Researcher: A phenylalanine juts from a helix of this target, a bacterial response regulator, toward both helices of a 64-residue minibinder.

The target sequence is: MERQACTRDEKIKQILVVDASLHNSQFLATILALEGYEVTIASCGYTAIAKIEANPPDLVLLDAILPELDGIQVARWIRYNRPNVAVMLMTENNKTATAPYPFGIRGYISKPFNFKTLLAQIESVCQLPTEKLNVGCKQVKG

The binder starts as: PPPFLFEEELGEEARLRRKIEQFAVIKRLFIKQFKSIAENPDSEEELSFLQQLFQSIYDYLFNN

In silico complex, binder last:
């Protein structure tokens, strides 16, 4: 049996943008697509989960504040059901995470942010080892 | 047929033209969404985010 190994050469190609503002998510999706990413959008947590189940992306750009099912609850679902999907949390305050966010969130970006910073953060998320985030075989149970 | 060309094969003029065309698409989208968001009350925070992101895209494309 081959061991489950994450190589560092895996690149993020598919991104799901989850933001309650359709205008913001459409704008982000358009500019990320110009950089060569495959981008889909969702405006609420339930739609996000449905899209992740149907076609798991490499990265979810996840607004912390969403209607119905908020971003932390979506991150929990991802950790339990699709742990190889990376999550970057978008926050409304000007603080980066000062402590580990729950559920193995790999990155944070505070709104408002600039595009160069967004691209750098996406690259940084790709470089984190899966074992360090403790999301390997344990996510099978939760 | 391959639609993709390397930037160096396109030359400096073609590279600049591509950036201008990309920015024109982004600018049209920005204007459309700014107007739509501005119609709603309590939109100041959303507009501020959109404006700052738009400016940063300009800087990325033309100023690095």
């Amino acid at each position: 049996m081959e061991r489950q190994a994450c190589t560092r050469d895996e690149k993020i190609k598919q991104i799901l943008v989850v933001d309650a503002s359709l205008h913001n998510s459409q704008f982000l999706a358009t500019i990320l697509a110009l950089e060569g990413y495959e981008v889909t959008i969702a405006s609420c947590g339930y739609t996000a989960i449905a899209k992740i189940e149907a076609n798991p992306p490499d990265l979810v750009l996840l607004d912390a504040i969403l209607p119905e099912l908020d971003g932390i609850q979506v991150a929990r679902w991802i950790r339990y059901n699709r742990p190889n999907v990376a999550v970057m949390l978008m926050t409304e305050n000007n603080k980066t995470a000062t402590a580990p966010y729950p559920f193995g969130i790999r990155g944070y970006i505070s709104k408002p942010f600039n595009f160069k910073t967004l691209l750098a953060q996406i690259e940084s998320v790709c470089q984190l080892p899966t074992e360090k985030l403790n999301v390997g075989c344990k996510q099978v149970k939760g | 047929p391959p639609p993709f060309l390397f930037e160096e094969e396109l030359g400096e003029e073609a590279r600049l033209r591509r950036k201008i065309e990309q920015f024109a698409v982004i600018k049209r989208l920005f204007i459309k969404q700014f107007k739509s968001i501005a119609e709603n009350p309590d939109s100041e925070e959303e507009l501020s985010f959109l404006q700052q992101l738009f400016q940063s895209i300009y800087d990325y494309l033309f100023n690095n």

Modeller: The structures are all models, so every effect on binding is a prediction rather than a measurement.

Researcher: What does F30P do in the binder's first helix?

Modeller: It is predicted to weaken binding. F30 rests against that phenylalanine, target F27, and the proline variant has no reliable placement. Losing the ring contact may be the cause. The starting design remains the incumbent, the best so far.

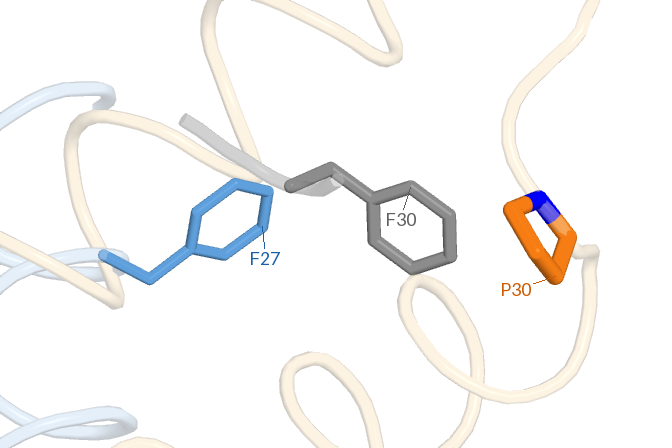
F30P is overlaid on the earlier pose near target F27, with the old side chain gray, the new orange and target residues blue. In every panel, a dashed line is a polar contact in that particular model; a bond that most other predictions lack is treated as absent in the text.

Researcher: And F49H, in the second helix?

Modeller: Computed binding goes up, making this the incumbent. F49 lies against target N24, K111, P112 and F113, whereas histidine keeps only P112. A smaller, more polar ring may suit these partly polar surroundings, though the contacts alone don't explain the gain.

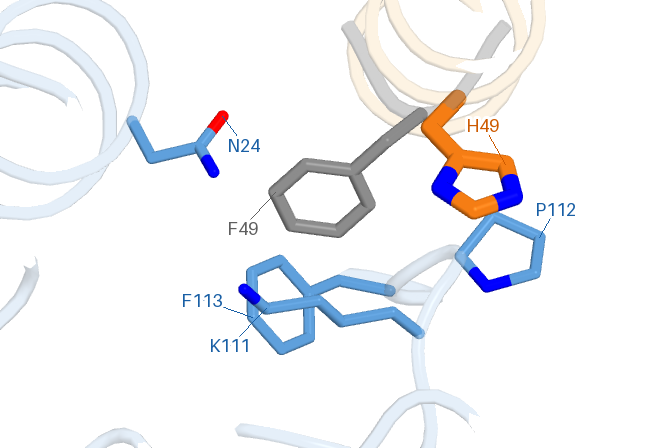
F49H is shown with target N24, K111, P112 and F113.

Researcher: How does S56Y fare, further along that helix?

Modeller: It brings a large predicted loss and is dropped. Serine nestles against target N114 and hydrogen-bonds to the backbone of F115. With tyrosine the docking becomes uncertain, perhaps because the ring cannot fit so near the target's main chain.

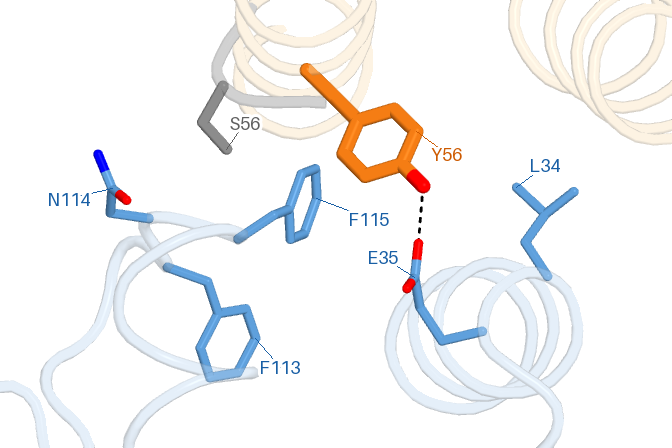
S56Y is shown with target F113, N114 and F115.

Researcher: What about F30S?

Modeller: Computed binding goes down sharply, so F30 stays. Serine cannot cover target F27 as the ring does, and no dependable pose emerges. Both replacements here lose, which suggests that the aromatic contact matters, beyond any strain proline puts on a helix.

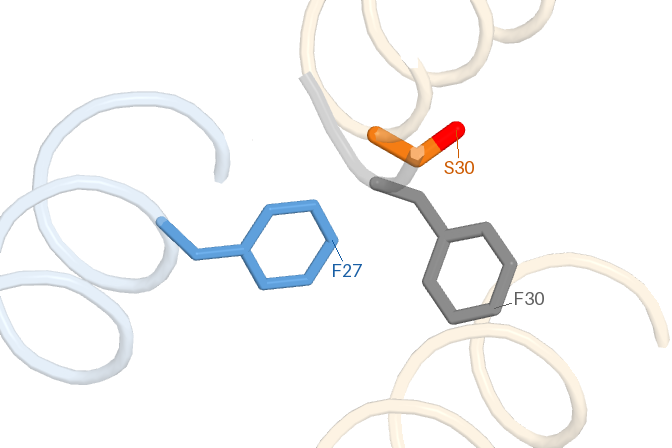
F30S is shown with target F27.

Researcher: What happens with E46F, in the second helix?

Modeller: It is predicted to destabilize the complex severely and is discarded. Glutamate hydrogen-bonds to S21 in a target loop. Phenylalanine cannot make that bond, which may be why the binder's position becomes unclear.

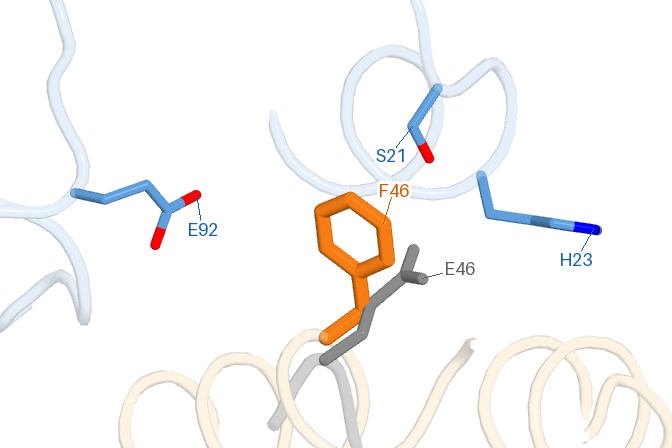
E46F is shown with target S21, H23 and E92.

Researcher: And L29A, in the first helix?

Modeller: That is a predicted gain and carries forward. Leucine touches target Q26, F27 and T30; alanine touches just F27, while binder V25 now reaches target L34. Trimming the side chain may let the helix settle more comfortably.

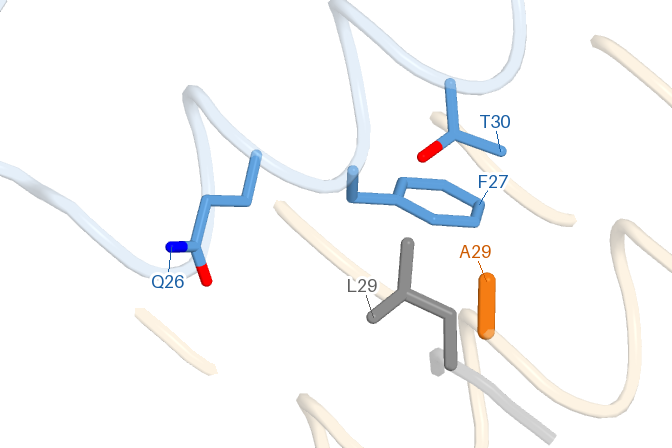
L29A is shown with target Q26, F27 and T30.

Researcher: Where does L53N lead?

Modeller: To a steep predicted loss, so leucine stays. From the middle of the second helix, it fits among target F27, I31, F113 and F115. The asparagine variant has no convincing pose, plausibly because burying an amide among nonpolar groups costs hydrogen bonds to water.

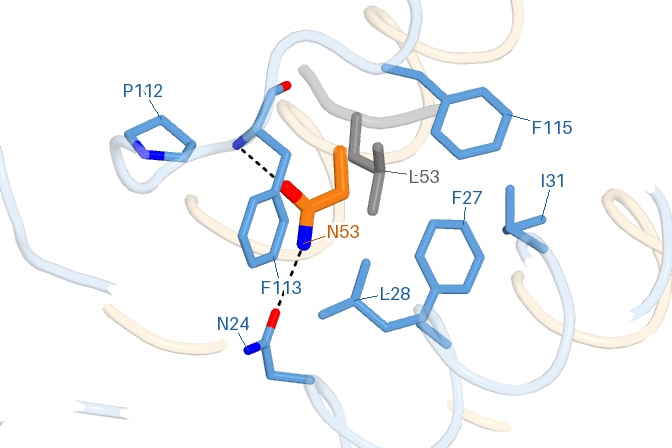
L53N is shown with target F27, I31, F113 and F115.

Researcher: What does Q22V do, earlier in the first helix?

Modeller: Computed binding is about level, and the incumbent stands. Glutamine hydrogen-bonds to the backbone of target L34, a residue valine only grazes. Meanwhile binder L50 picks up target N24. Either that compensates or the bond contributes little.

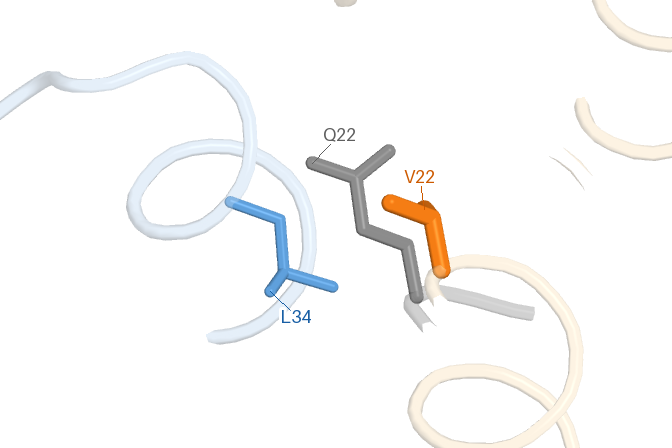
Q22V is shown with target L34.

Researcher: How about Y60I, near the binder's C-terminus?

Modeller: It is predicted to weaken binding greatly and is set aside. Tyrosine spreads across target F115, K116 and L119, while isoleucine leaves the arrangement unresolved. Being hydrophobic seems insufficient here; the ring's reach and flat face probably count.

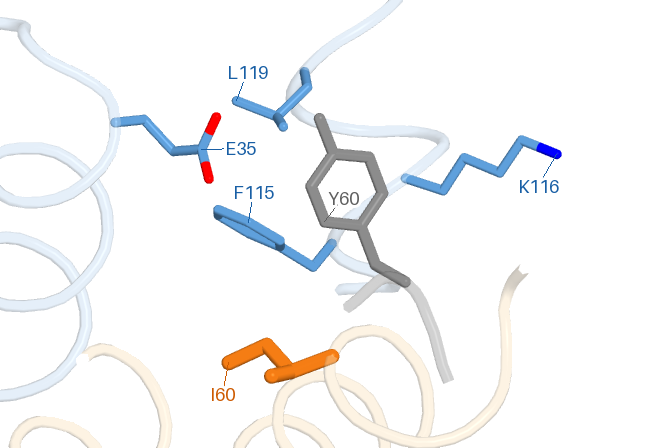
Y60I is overlaid on the earlier pose near target E35, F115, K116 and L119.

Researcher: And F54L, in the same helix?

Modeller: Computed binding goes far down, so F54 is retained. It only brushes target F27, yet with leucine the complex cannot be placed reliably. So light a contact doesn't explain the loss. The ring might brace the binder's own helices.

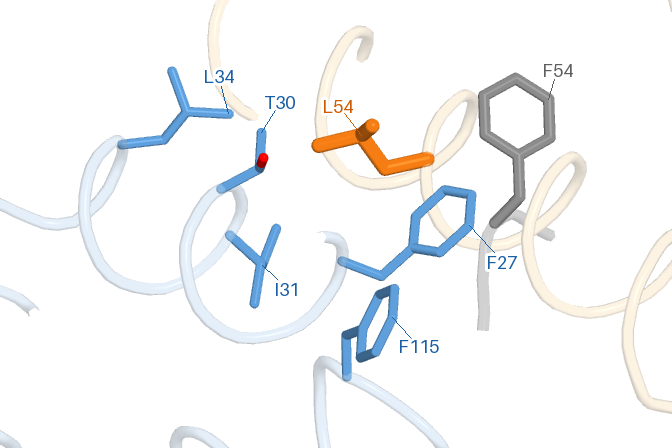
F54L is shown with target F27, I31 and F115.

Researcher: What comes of S56K?

Modeller: A heavy predicted loss, and serine stays. Its fit against target N114 and bond to the F115 backbone give way to an uncertain pose. Flexible lysine and rigid tyrosine both lose, so I infer that this spot needs something small, ideally able to make that bond.

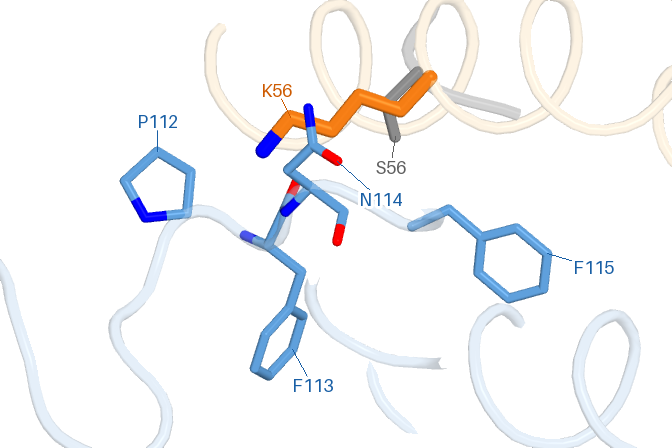
S56K is overlaid on the earlier pose near target F113, N114 and F115.

Researcher: What about E45K, early in the second helix?

Modeller: It is predicted to strengthen binding and joins the incumbent. Glutamate sits near the like charge of target E92, whereas lysine forms a salt bridge with it. Turning repulsion into attraction is the likely reason. Binder L50 also gains contact with target N24.

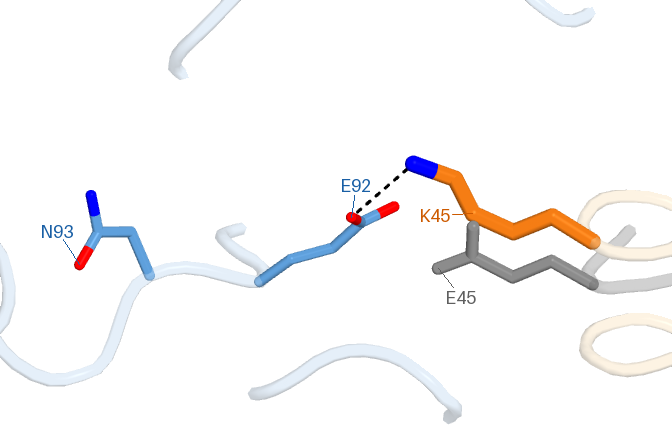
E45K is shown with target E92 and N93.

Researcher: This round pairs I37K, in the first helix, with E46F. What happens?

Modeller: Computed binding goes down steeply, and neither change is kept. In the incumbent, I37 leans on target H23, while E46 hydrogen-bonds to target S21 and, through a backbone bond, to N24. The variant has no trustworthy pose. E46F brings a large predicted loss even alone, so I37K cannot be judged.

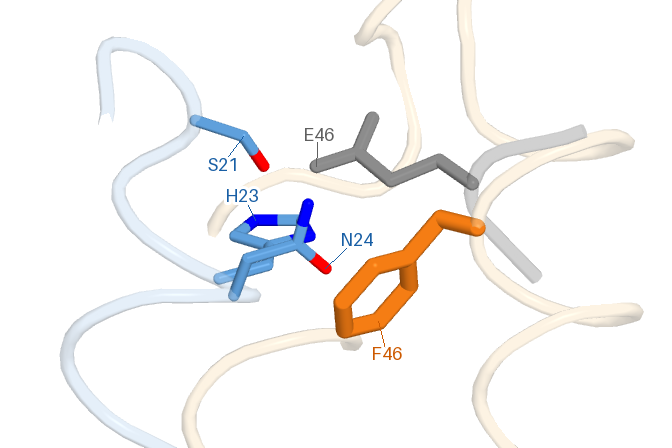
E46F, from the pair of changes, is shown with target S21, H23 and N24.

Researcher: And S36K, late in the first helix?

Modeller: It is predicted to stabilize the complex and is adopted. Serine and lysine both lie against target H23, so the contacts offer no clear explanation. Lysine's longer chain or greater preference for helices could help.

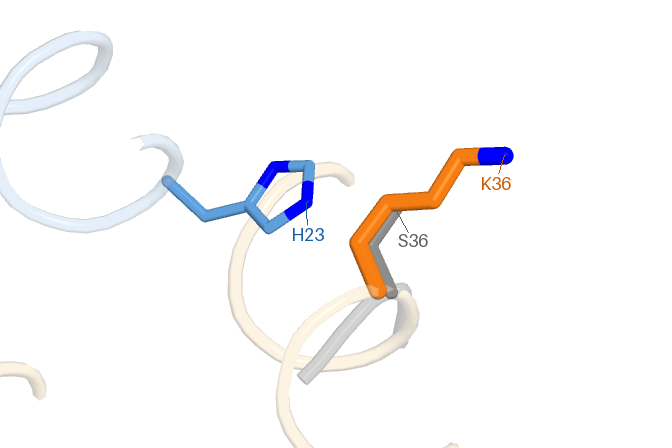
S36K is shown with target H23.

Researcher: What do I26A and I57V do together, one in each helix?

Modeller: They give a predicted gain, and both carry forward. I26 presses on target F27, I31 and L34, which alanine merely skims. Valine at 57 keeps target I31 and F115 but gives up F27. Elsewhere, binder Q22 bonds to the target L34 backbone, binder A29 meets target T30, and binder S56 rests on target F115. Less bulk may allow closer seating, but neither change can be credited separately.

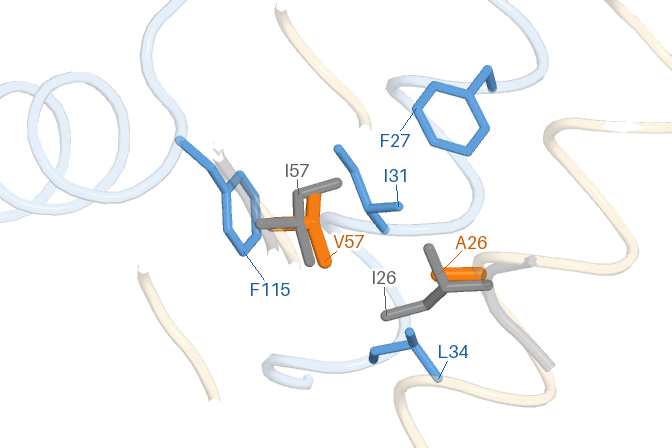
I26A and I57V are shown with target F27, I31, L34 and F115.

Researcher: How does L61Y fare, near the C-terminus?

Modeller: Computed binding is essentially unchanged, so the incumbent holds. Leucine has no consistent target contact, while tyrosine hydrogen-bonds to target E35. A bond at the rim competes with water, which may explain why it adds little.

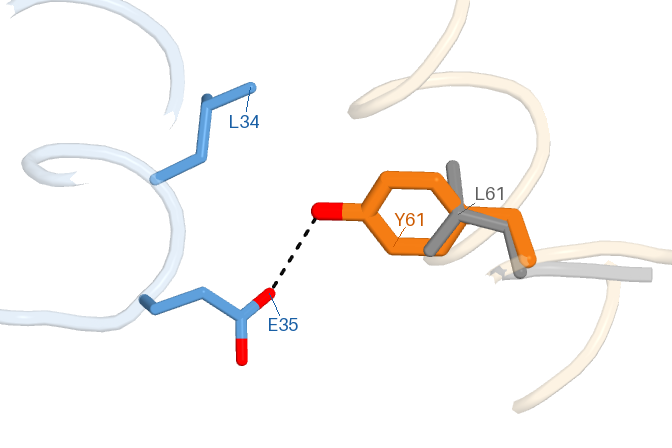
L61Y is shown with target L34 and E35.

Researcher: Which design is best overall?

Modeller: The one combining I26A, L29A, S36K, E45K, F49H and I57V. It has a confidently modelled interface and is predicted to bind far more strongly than the start.

Its sequence is: PPPFLFEEELGEEARLRRKIEQFAVAKRAFIKQFKKIAENPDSEKELSHLQQLFQSVYDYLFNN

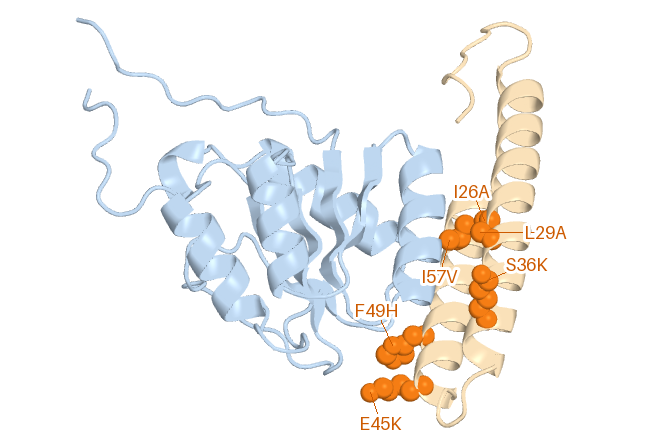
The final complex shows the target in pale blue and the binder in pale orange, with side chains that differ from the start as orange spheres.

Researcher: So what does this target want from a binder?

Modeller: The predictions favor a nonpolar center over target F27, I31, F113 and F115, with leucine at binder position 53 and aromatic rings at 30, 54 and 60. Around it, they favor small, polar binder S56 against the target F115 backbone, binder E46 bonded to target S21, and a positive charge at binder 45 facing target E92.

They also favor histidine at binder 49, lysine at 36, alanine at 29, and smaller side chains at 26 and 57 as a pair. Binder positions 22 and 61 look tolerant. The models argue against bulk at 56, a polar group at 53, phenylalanine at 46, a negative charge at 45, and removing the rings at 30, 54 or 60.